The starting design is a 90-residue minibinder that rests its first, fourth and fifth helices against heme-binding protein 2-like from Clupeoidei.

Target: MTFQGLLAVWTLCLVCVRGWEAPWFCHGNNCPEFTVVHTNEDFEERFYSASHWITVDVAIPNKEEVTKALWTLYYYSKGENEEKANVDLPWPSIILMEGDGDEKHGSVSWPVPPGTHLPKPSNATIKETDIPAGTVYVRSFGGVASEADAYDNVDQLKASLEAAGKSFNPDRFVAAGYDPPLRVINRHNEVWLFAD

Starting design: GDDLSADSEYAVDFLFDFLSDDDLRELLSIIRAFGGDSDDTFSALYDYLKLKFDEDALNFFFGSDDDDDAESRRFFLRELAKRVLEYFKK

Predicted structure:
């Protein structure tokens, strides 16, 4: 047995072991999986695998109603379900906004990793939703994200995508938070626009 | 948000709407008993919030895992104390 043969086996084993590593802002948890297609100073183009979520619809998408929805999902995860079970769900929490004017609609969601058992919610407003696999354009920003901050970052992302010749659905966006809601330092926030 | 002071004010606004007048009076009592802007005051305020919202909920909303979470809570509690004092000055 030659040294060259042993080295070749080692090299092949190292190449064969590869998995998705969640970004630093996921805090060591499984976030929705994506691959980076392209990154520049203005945005990141990602391809996301299909993802599963628990969701509360918000008819009037303002700060108070979004906060109540987040509390609703939190208490579900801590036993407000038919099994009285804790369910550990990773970041991010997301706000999905759709529509314009009187048809404006929002929701608050938490990701459900593959293989997670979801007990039946006691609160009928909680439902399961899916985001299909696809291309997503992402702009990151720090600090505590107000509603105004989210809309400003969405507007900047739209302008950057138009300048780059990228096509996206203008009638919906996501605001994603990867940190405890009241943490005020070292935050990672994102806005998402979906390729069309 | 890049301004830590403005971010702390926004975070306190988020929680302040869920504090009753009775809660605010109790927080004021704590601030007066412990002498204002001090670590003892902040610890006592946080103990009250843990009773109000329970500890697991606060660990979720503020984080509990590292030194940055602890420092973030100090900024929040300082701003909360300031806001409570201002509320009762009107």
């Amino acid at each position: 047995m030659t040294f060259q043969g042993l080295l070749a086996v080692w090299t092949l084993c190292l190449v064969c072991v590869r998995g998705w590593e969640a970004p630093w802002f996921c805090h060591g948890n499984n976030c929705p999986e994506f691959t980076v297609v392209h990154t520049n100073e203005d945005f990141e183009e990602r391809f996301y695998s299909a993802s599963h979520w628990i969701t509360v619809d918000v008819a009037i998408p303002n700060k108070e109603e979004v906060t109540k929805a987040l509390w609703t999902l939190y208490y579900y995860s801590k036993g407000e379900n038919e099994e009285k079970a804790n369910v550990d769900l990773p970041w991010p929490s997301i706000i999905l906004m759709e529509g314009d004017g009187d048809e404006k609609h929002g929701s608050v969601s938490w990701p459900v990793p593959p293989g997670t058992h979801l007990p039946k919610p006691s609160n009928a407003t909680i439902k399961e939703t899916d985001i299909p696999a696809g291309t997503v354009y992402v702009r990151s920003f720090g600090g505590v994200a107000s509603e105004a901050d989210a809309y400003d970052n969405v507007d900047q992302l739209k302008a950057s995508l138009e300048a780059a010749g990228k096509s996206f659905n203008p009638d919906r966006f996501v605001a994603a938070g990867y940190d405890p809601p009241l943490r005020v330092i070292n935050r990672h926030n994102e806005v998402w626009l979906f390729a069309d | 948000g890049d301004d830590l002071s403005a971010d702390s004010e926004y975070a306190v606004d988020f929680l302040f709407d869920f504090l009753s007048d009775d809660d605010l009076r109790e927080l004021l009592s704590i601030i007066r008993a412990f002498g204002g802007d001090s670590d003892d005051t902040f610890s006592a305020l946080y103990d009250y919030l843990k009773l109000k919202f329970d500890e697991d909920a606060l660990n979720f909303f503020f984080g509990s895992d590292d030194d940055d979470d602890a420092e973030s809570r100090r900024f929040f509690l300082r701003e909360l104390a300031k806001r409570v004092l201002e509320y009762f000055k009107k």

The binder's Phe14, Phe60 and Phe61 cover a largely hydrophobic patch that includes target Trp71, Tyr74, Pro181 and Leu182. Nearby, binder Asp66, Asp68 and Asp69 form salt bridges with target Arg183. However plausible they look, all structures and binding effects here are computed, not measured. Each variant is made from the baseline, the best design so far.

Does binding survive swapping Asp7 to Leu, where the aspartate touches target Gly143 and hydrogen-bonds to Val144's backbone? No, it is predicted to weaken. No reliable pose emerges, but leucine's side chain cannot make that hydrogen bond, a likely cost.

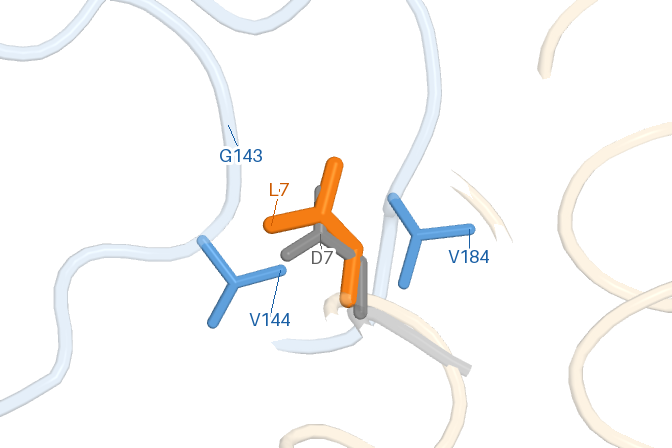
Asp7 to Leu, with the old side chain gray, the new one orange, and target Gly143, Val144 and Val184 blue. Here and below, any dashes link polar atoms that lie close in one sampled model; a bond that most other predictions lack is treated as absent in the text.

Where does a variant land that swaps the same Asp7 to Phe and Ala11, which grazes target Leu182 and Val184, to Met? Below the baseline in predicted binding. Its placement is uncertain; the lost hydrogen bond or the added bulk could be responsible.

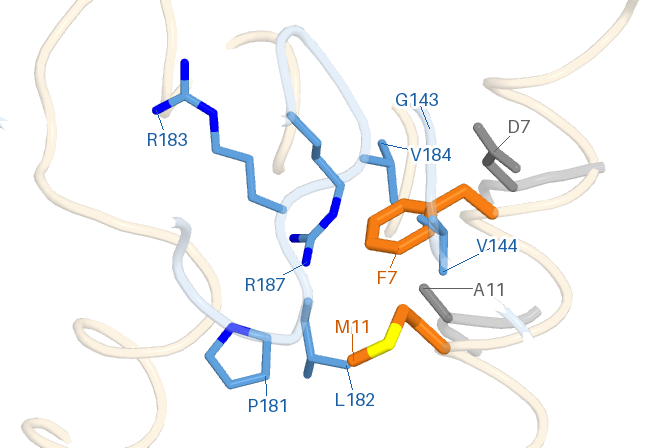
Asp7 to Phe and Ala11 to Met, overlaid on the earlier pose near target Gly143, Val144, Leu182 and Val184.

Binder Asp68 pairs with target Arg183, touches Ile185 and hydrogen-bonds to Asn186, while binder Phe75 brushes target Val184. Is binding tighter or looser with Asp68 to Asn and Phe75 to Asn? Looser, the prediction says, with no dependable pose. Removing the charge facing Arg183 may matter, though neither swap is isolated.

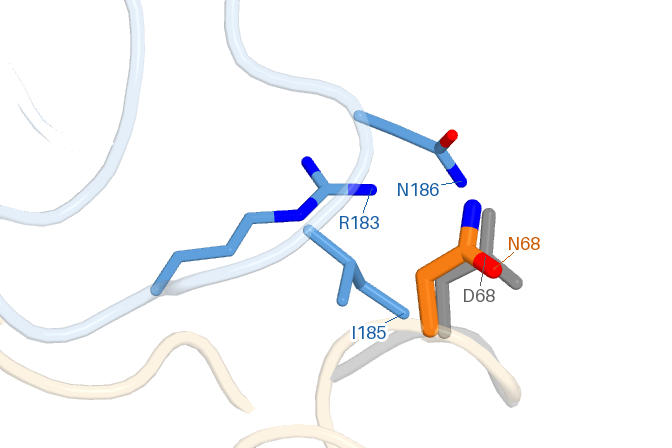
Asp68 to Asn beside target Arg183, Ile185 and Asn186.

Does binding withstand Asp56 to Gln, where the backbone hydrogen-bonds to target Tyr74, together with the lightly engaged Phe75 to Gln? No, computed binding weakens. The pose is unresolved, and the old contacts explain little, since glutamine could keep a backbone bond.

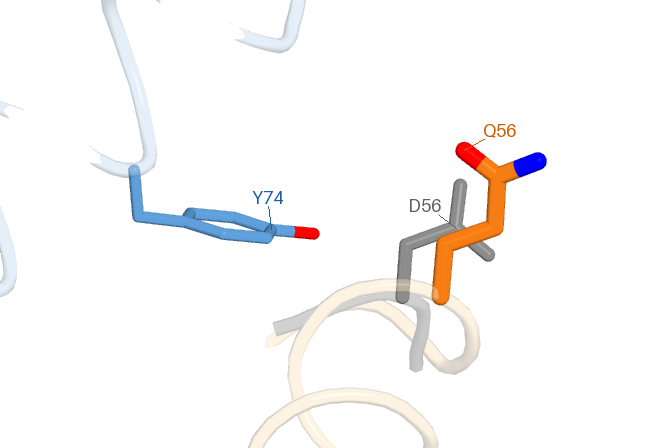
Asp56 to Gln beside target Tyr74.

Binder Tyr10 lies against target Lys63, Val144 and Ser146. Where does Tyr10 to Glu land? On par in predicted binding, so the baseline stays. Glutamate still touches Val144 and Ser146 and forms a salt bridge with Lys63, perhaps offsetting the missing ring.

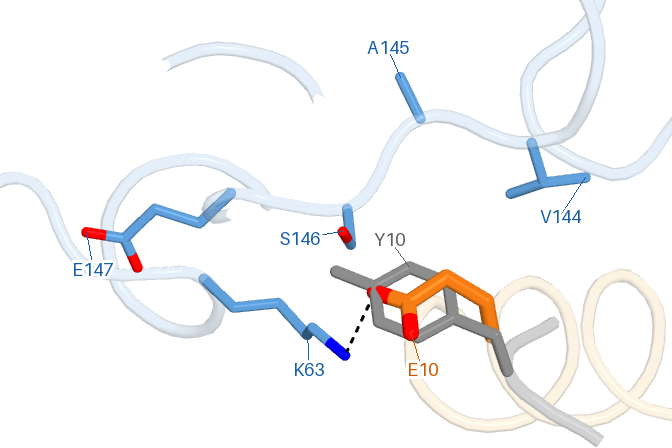
Tyr10 to Glu near target Lys63, Val144 and Ser146.

Binder Phe60 nestles among target Tyr74, Trp91, Trp110 and Pro181. Does Phe60 to Leu, with the salt-bridging Asp68 to Asn, tighten or loosen binding? It is expected to loosen it. No trustworthy pose results; leucine may underfill this aromatic pocket, and the lost charge may also contribute.

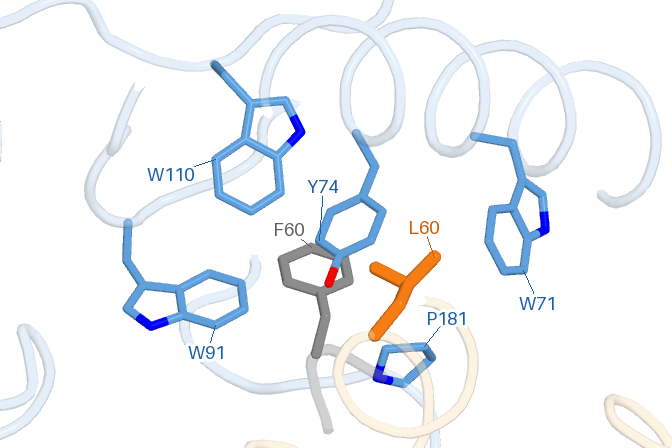
Phe60 to Leu among target Trp71, Tyr74, Trp91, Trp110 and Pro181.

Does binding survive Phe53 to Tyr and Phe62 to Leu, whose original rings touch target Trp71 and Leu182 respectively? Yes, about intact as modelled, and the baseline is unchanged. Tyr53 makes no lasting target contact, while Leu62 still meets Leu182, suggesting that neither phenylalanine is essential.

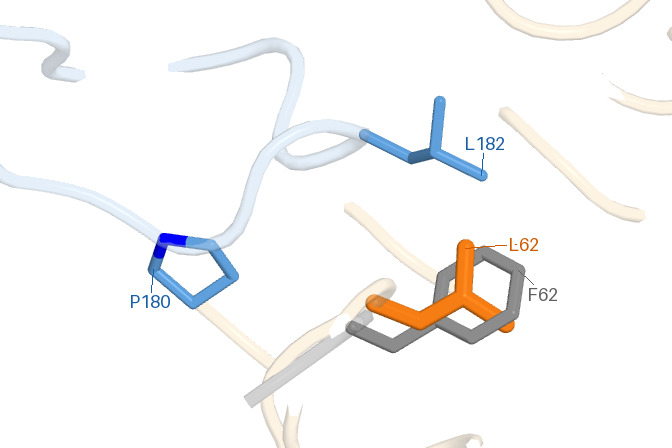
Phe62 to Leu beside target Pro180 and Leu182.

Where does Asp7 to Phe with Asp68 to Glu land, given that these aspartates engage target Val144 and Arg183 respectively? Below the baseline, by prediction, and without a clear pose. Glutamate preserves the charge, so its longer reach or the loss of Asp7's hydrogen bond may be to blame.

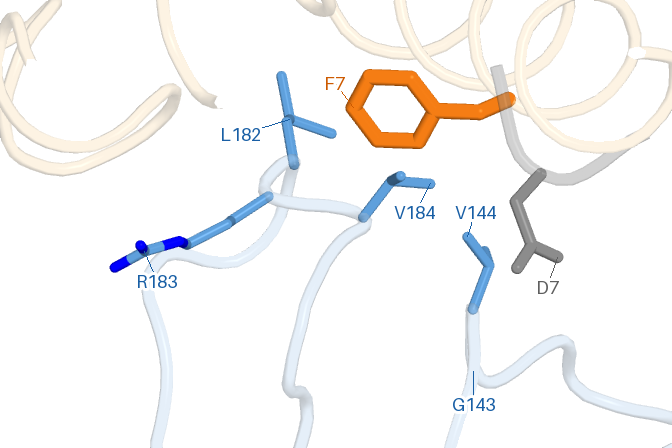
Asp7 to Phe near target Gly143, Val144 and Val184.

Binder Phe61 contacts target Leu70, Trp71, Pro181 and Leu182, and its backbone hydrogen-bonds to that of Leu182. Does Phe61 to Leu bind more tightly or more loosely? More tightly, as computed, and it becomes the baseline. Leucine keeps these contacts except Leu70, which binder Phe60 takes up. The smaller side chain may let its neighbor settle better, although binder Tyr10, Phe18 and Phe53 lose contacts.

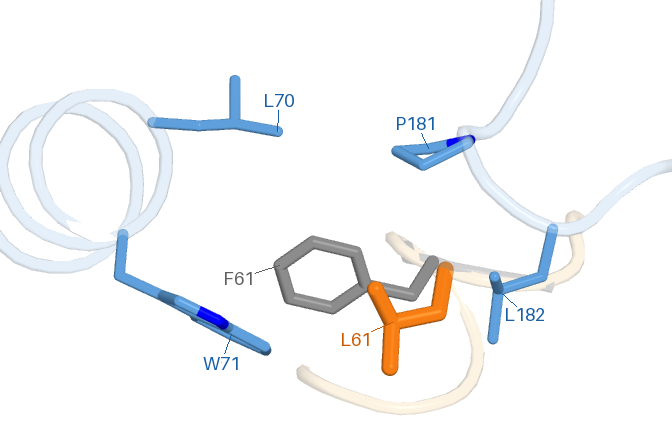
Phe61 to Leu among target Leu70, Trp71, Pro181 and Leu182.

Binder Asp17 has no stable target partner, while Ala57 touches target Trp71 and hydrogen-bonds through its backbone to Tyr74. Does binding survive Asp17 to Met with Ala57 to Glu? Yes, and it is predicted to improve, so both join the baseline. Met17 reaches target Lys63, Glu64 and Thr67. Glu57 keeps alanine's contacts, lies along target Tyr74 and Tyr75, and hydrogen-bonds to the latter. Broader coverage of this target helix probably helps, though the credit cannot be divided.

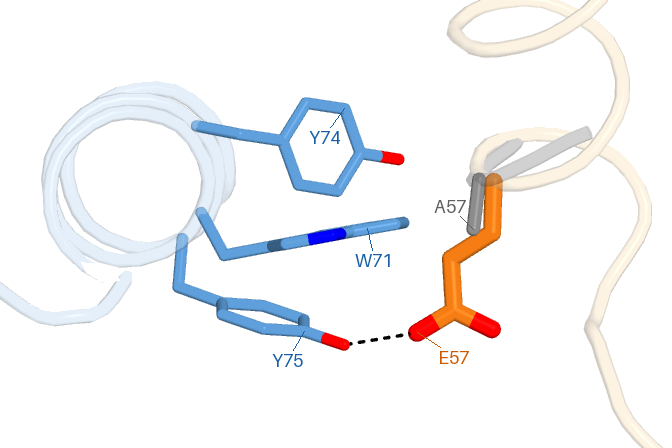
Ala57 to Glu beside target Trp71, Tyr74 and Tyr75.

Binder Ala11 now rests on target Leu182, and binder Phe18 on target Thr67 and Trp71. Where does Ala11 to Phe with Phe18 to Tyr land? Below the baseline in modelled binding. Tyr18 adds a hydrogen bond to Trp71, and Phe11 meets target Val184 instead of Leu182. Binder Leu4, Asp7 and Tyr10 all lose contacts, suggesting that extra bulk displaces the first helix.

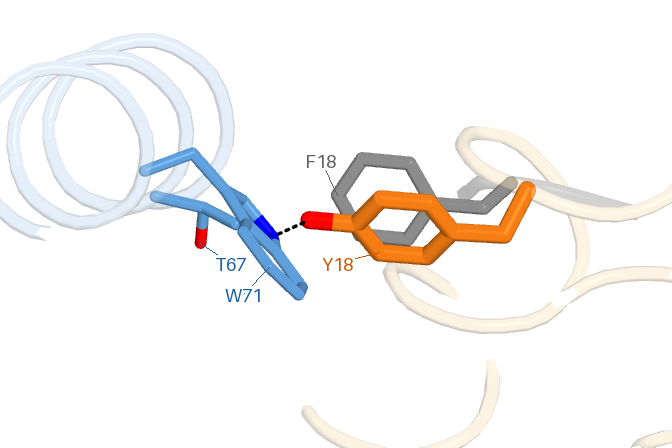
Phe18 to Tyr beside target Thr67 and Trp71.

Is binding tighter or looser after Ala11 to Arg, next to target Leu182, and Asp68 to Asn, opposite target Arg183? Far looser, by prediction, with no convincing pose. A long, charged side chain on a hydrophobic surface may compound the loss of a salt bridge.

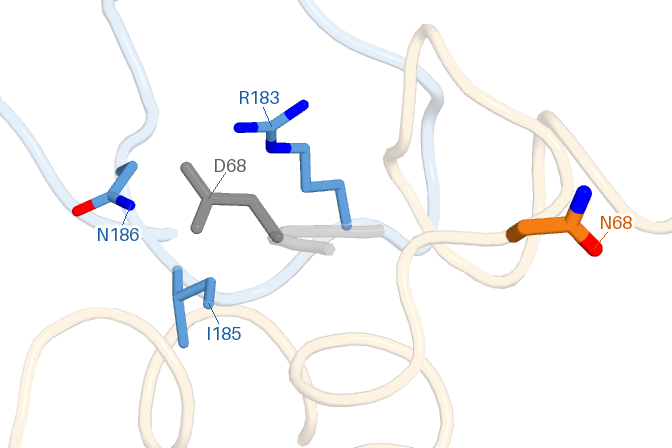
Asp68 to Asn, overlaid on the earlier pose beside target Arg183, Ile185 and Asn186.

Binder Phe14 touches target Thr67, Pro181 and Leu182, while binder Phe75 skims target Val184 and Ile185. Does binding hold up under Phe14 to Tyr and Phe75 to Leu? Yes, and computed binding improves, so both are carried forward. Tyr14 keeps the ring's contacts and adds a hydrogen bond to target Trp71, while Leu75 stays marginal. That bond is a plausible cause, though neither swap is tested alone.

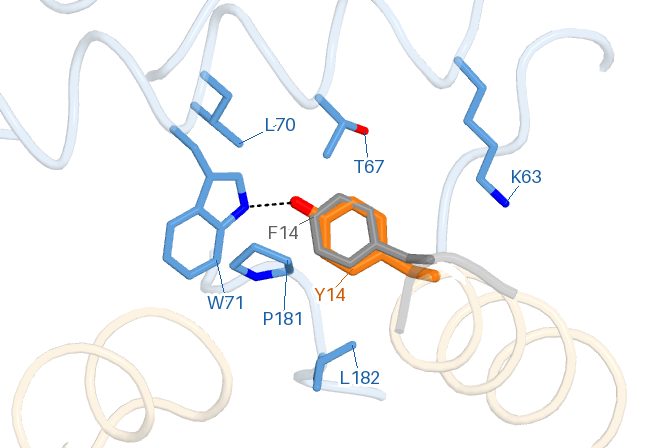
Phe14 to Tyr among target Thr67, Trp71, Pro181 and Leu182.

Where does Phe18 to Leu with Phe76 to Asn land, when these rings lean on target Trp71 and Leu182 respectively? Far below the baseline in predicted binding. Both replacements keep those partners, and Asn76 hydrogen-bonds to Leu182's backbone, but binder Tyr14, Met17 and Glu57 lose contacts. Thinner hydrophobic cover probably outweighs the new bond.

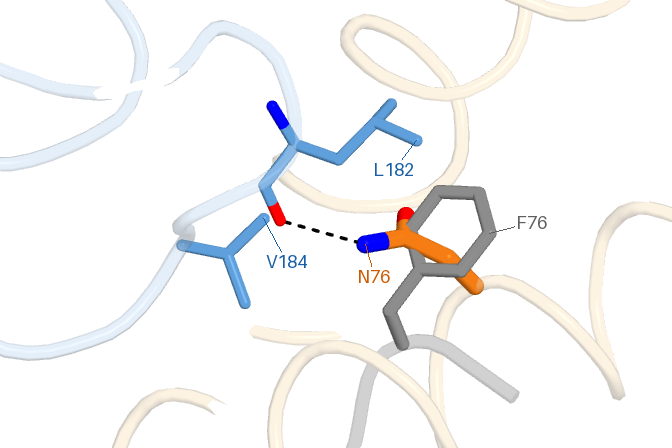
Phe76 to Asn near target Leu182 and Val184.

Does Phe18 to Gln alone, replacing the ring against target Trp71, tighten or loosen binding? It is predicted to loosen it. Gln18 hydrogen-bonds to Trp71, while binder Tyr14 loses its own bond there. The variant seems to trade one hydrogen bond for another while giving up nonpolar contact.

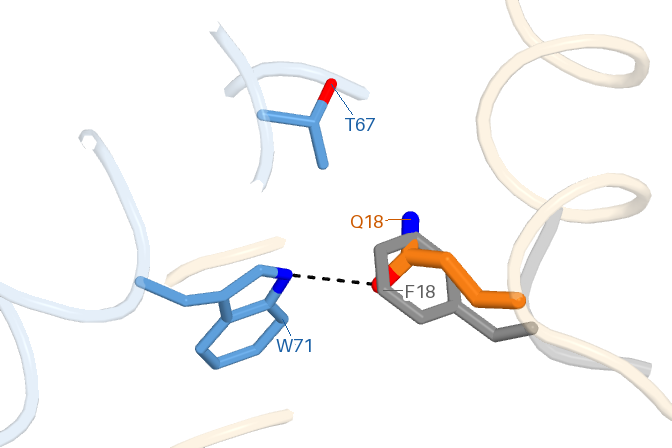
Phe18 to Gln beside target Thr67 and Trp71.

Binder Asp68 bonds with target Arg183 and Asn186, while binder Ser72 touches target Arg183 and Ile185 and hydrogen-bonds to Val184's backbone. Does binding survive Asp68 to Met with Ser72 to Asp? No, it weakens in the prediction. Asp72 adds a hydrogen bond to Ile185's backbone, but Met68 finds no steady partner. The gain probably fails to repay the loss of Asp68's bonds.

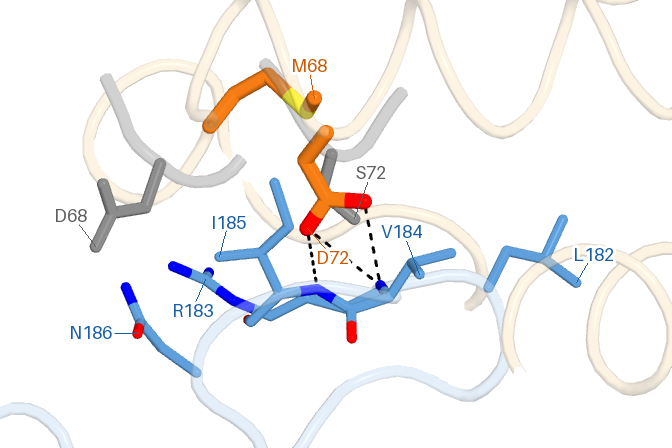
Ser72 to Asp and Asp68 to Met along target Arg183, Val184, Ile185 and Asn186.

The best design overall carries Phe14 to Tyr, Asp17 to Met, Ala57 to Glu, Phe61 to Leu and Phe75 to Leu. It is predicted to bind far better than the start, with a confidently modelled interface.

Final design: GDDLSADSEYAVDYLFMFLSDDDLRELLSIIRAFGGDSDDTFSALYDYLKLKFDEDELNFLFGSDDDDDAESRRLFLRELAKRVLEYFKK

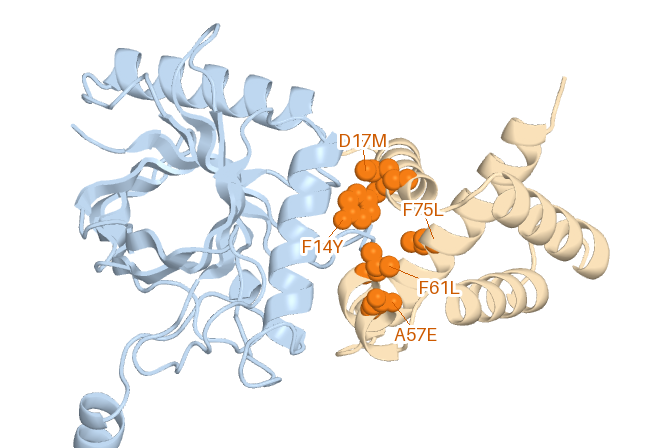
The final complex, with the target pale blue, the binder pale orange and the side chains changed from the start as orange spheres.

The predictions favor a binder that covers target Trp71, Pro181 and Leu182 and their surroundings with well-fitted hydrophobic side chains. Leucine beats phenylalanine at binder position 61, and phenylalanine beats glutamine at 18. Paired swaps suggest, less firmly, keeping rings at 60 and 76 and a small residue at 11, and reaching the target helix with Tyr14, Met17 and Glu57. Binder positions 10, 53 and 62 tolerate the swaps tried.

Around that core, the predictions favor binder Asp7 against the backbone of target Val144, and acidic residues facing target Arg183. Every variant replacing binder Asp68 fares worse, although each includes another swap. The changes to avoid are hydrophobic replacements for these aspartates, bulk or positive charge at position 11, and new hydrogen bonds bought at the expense of hydrophobic packing.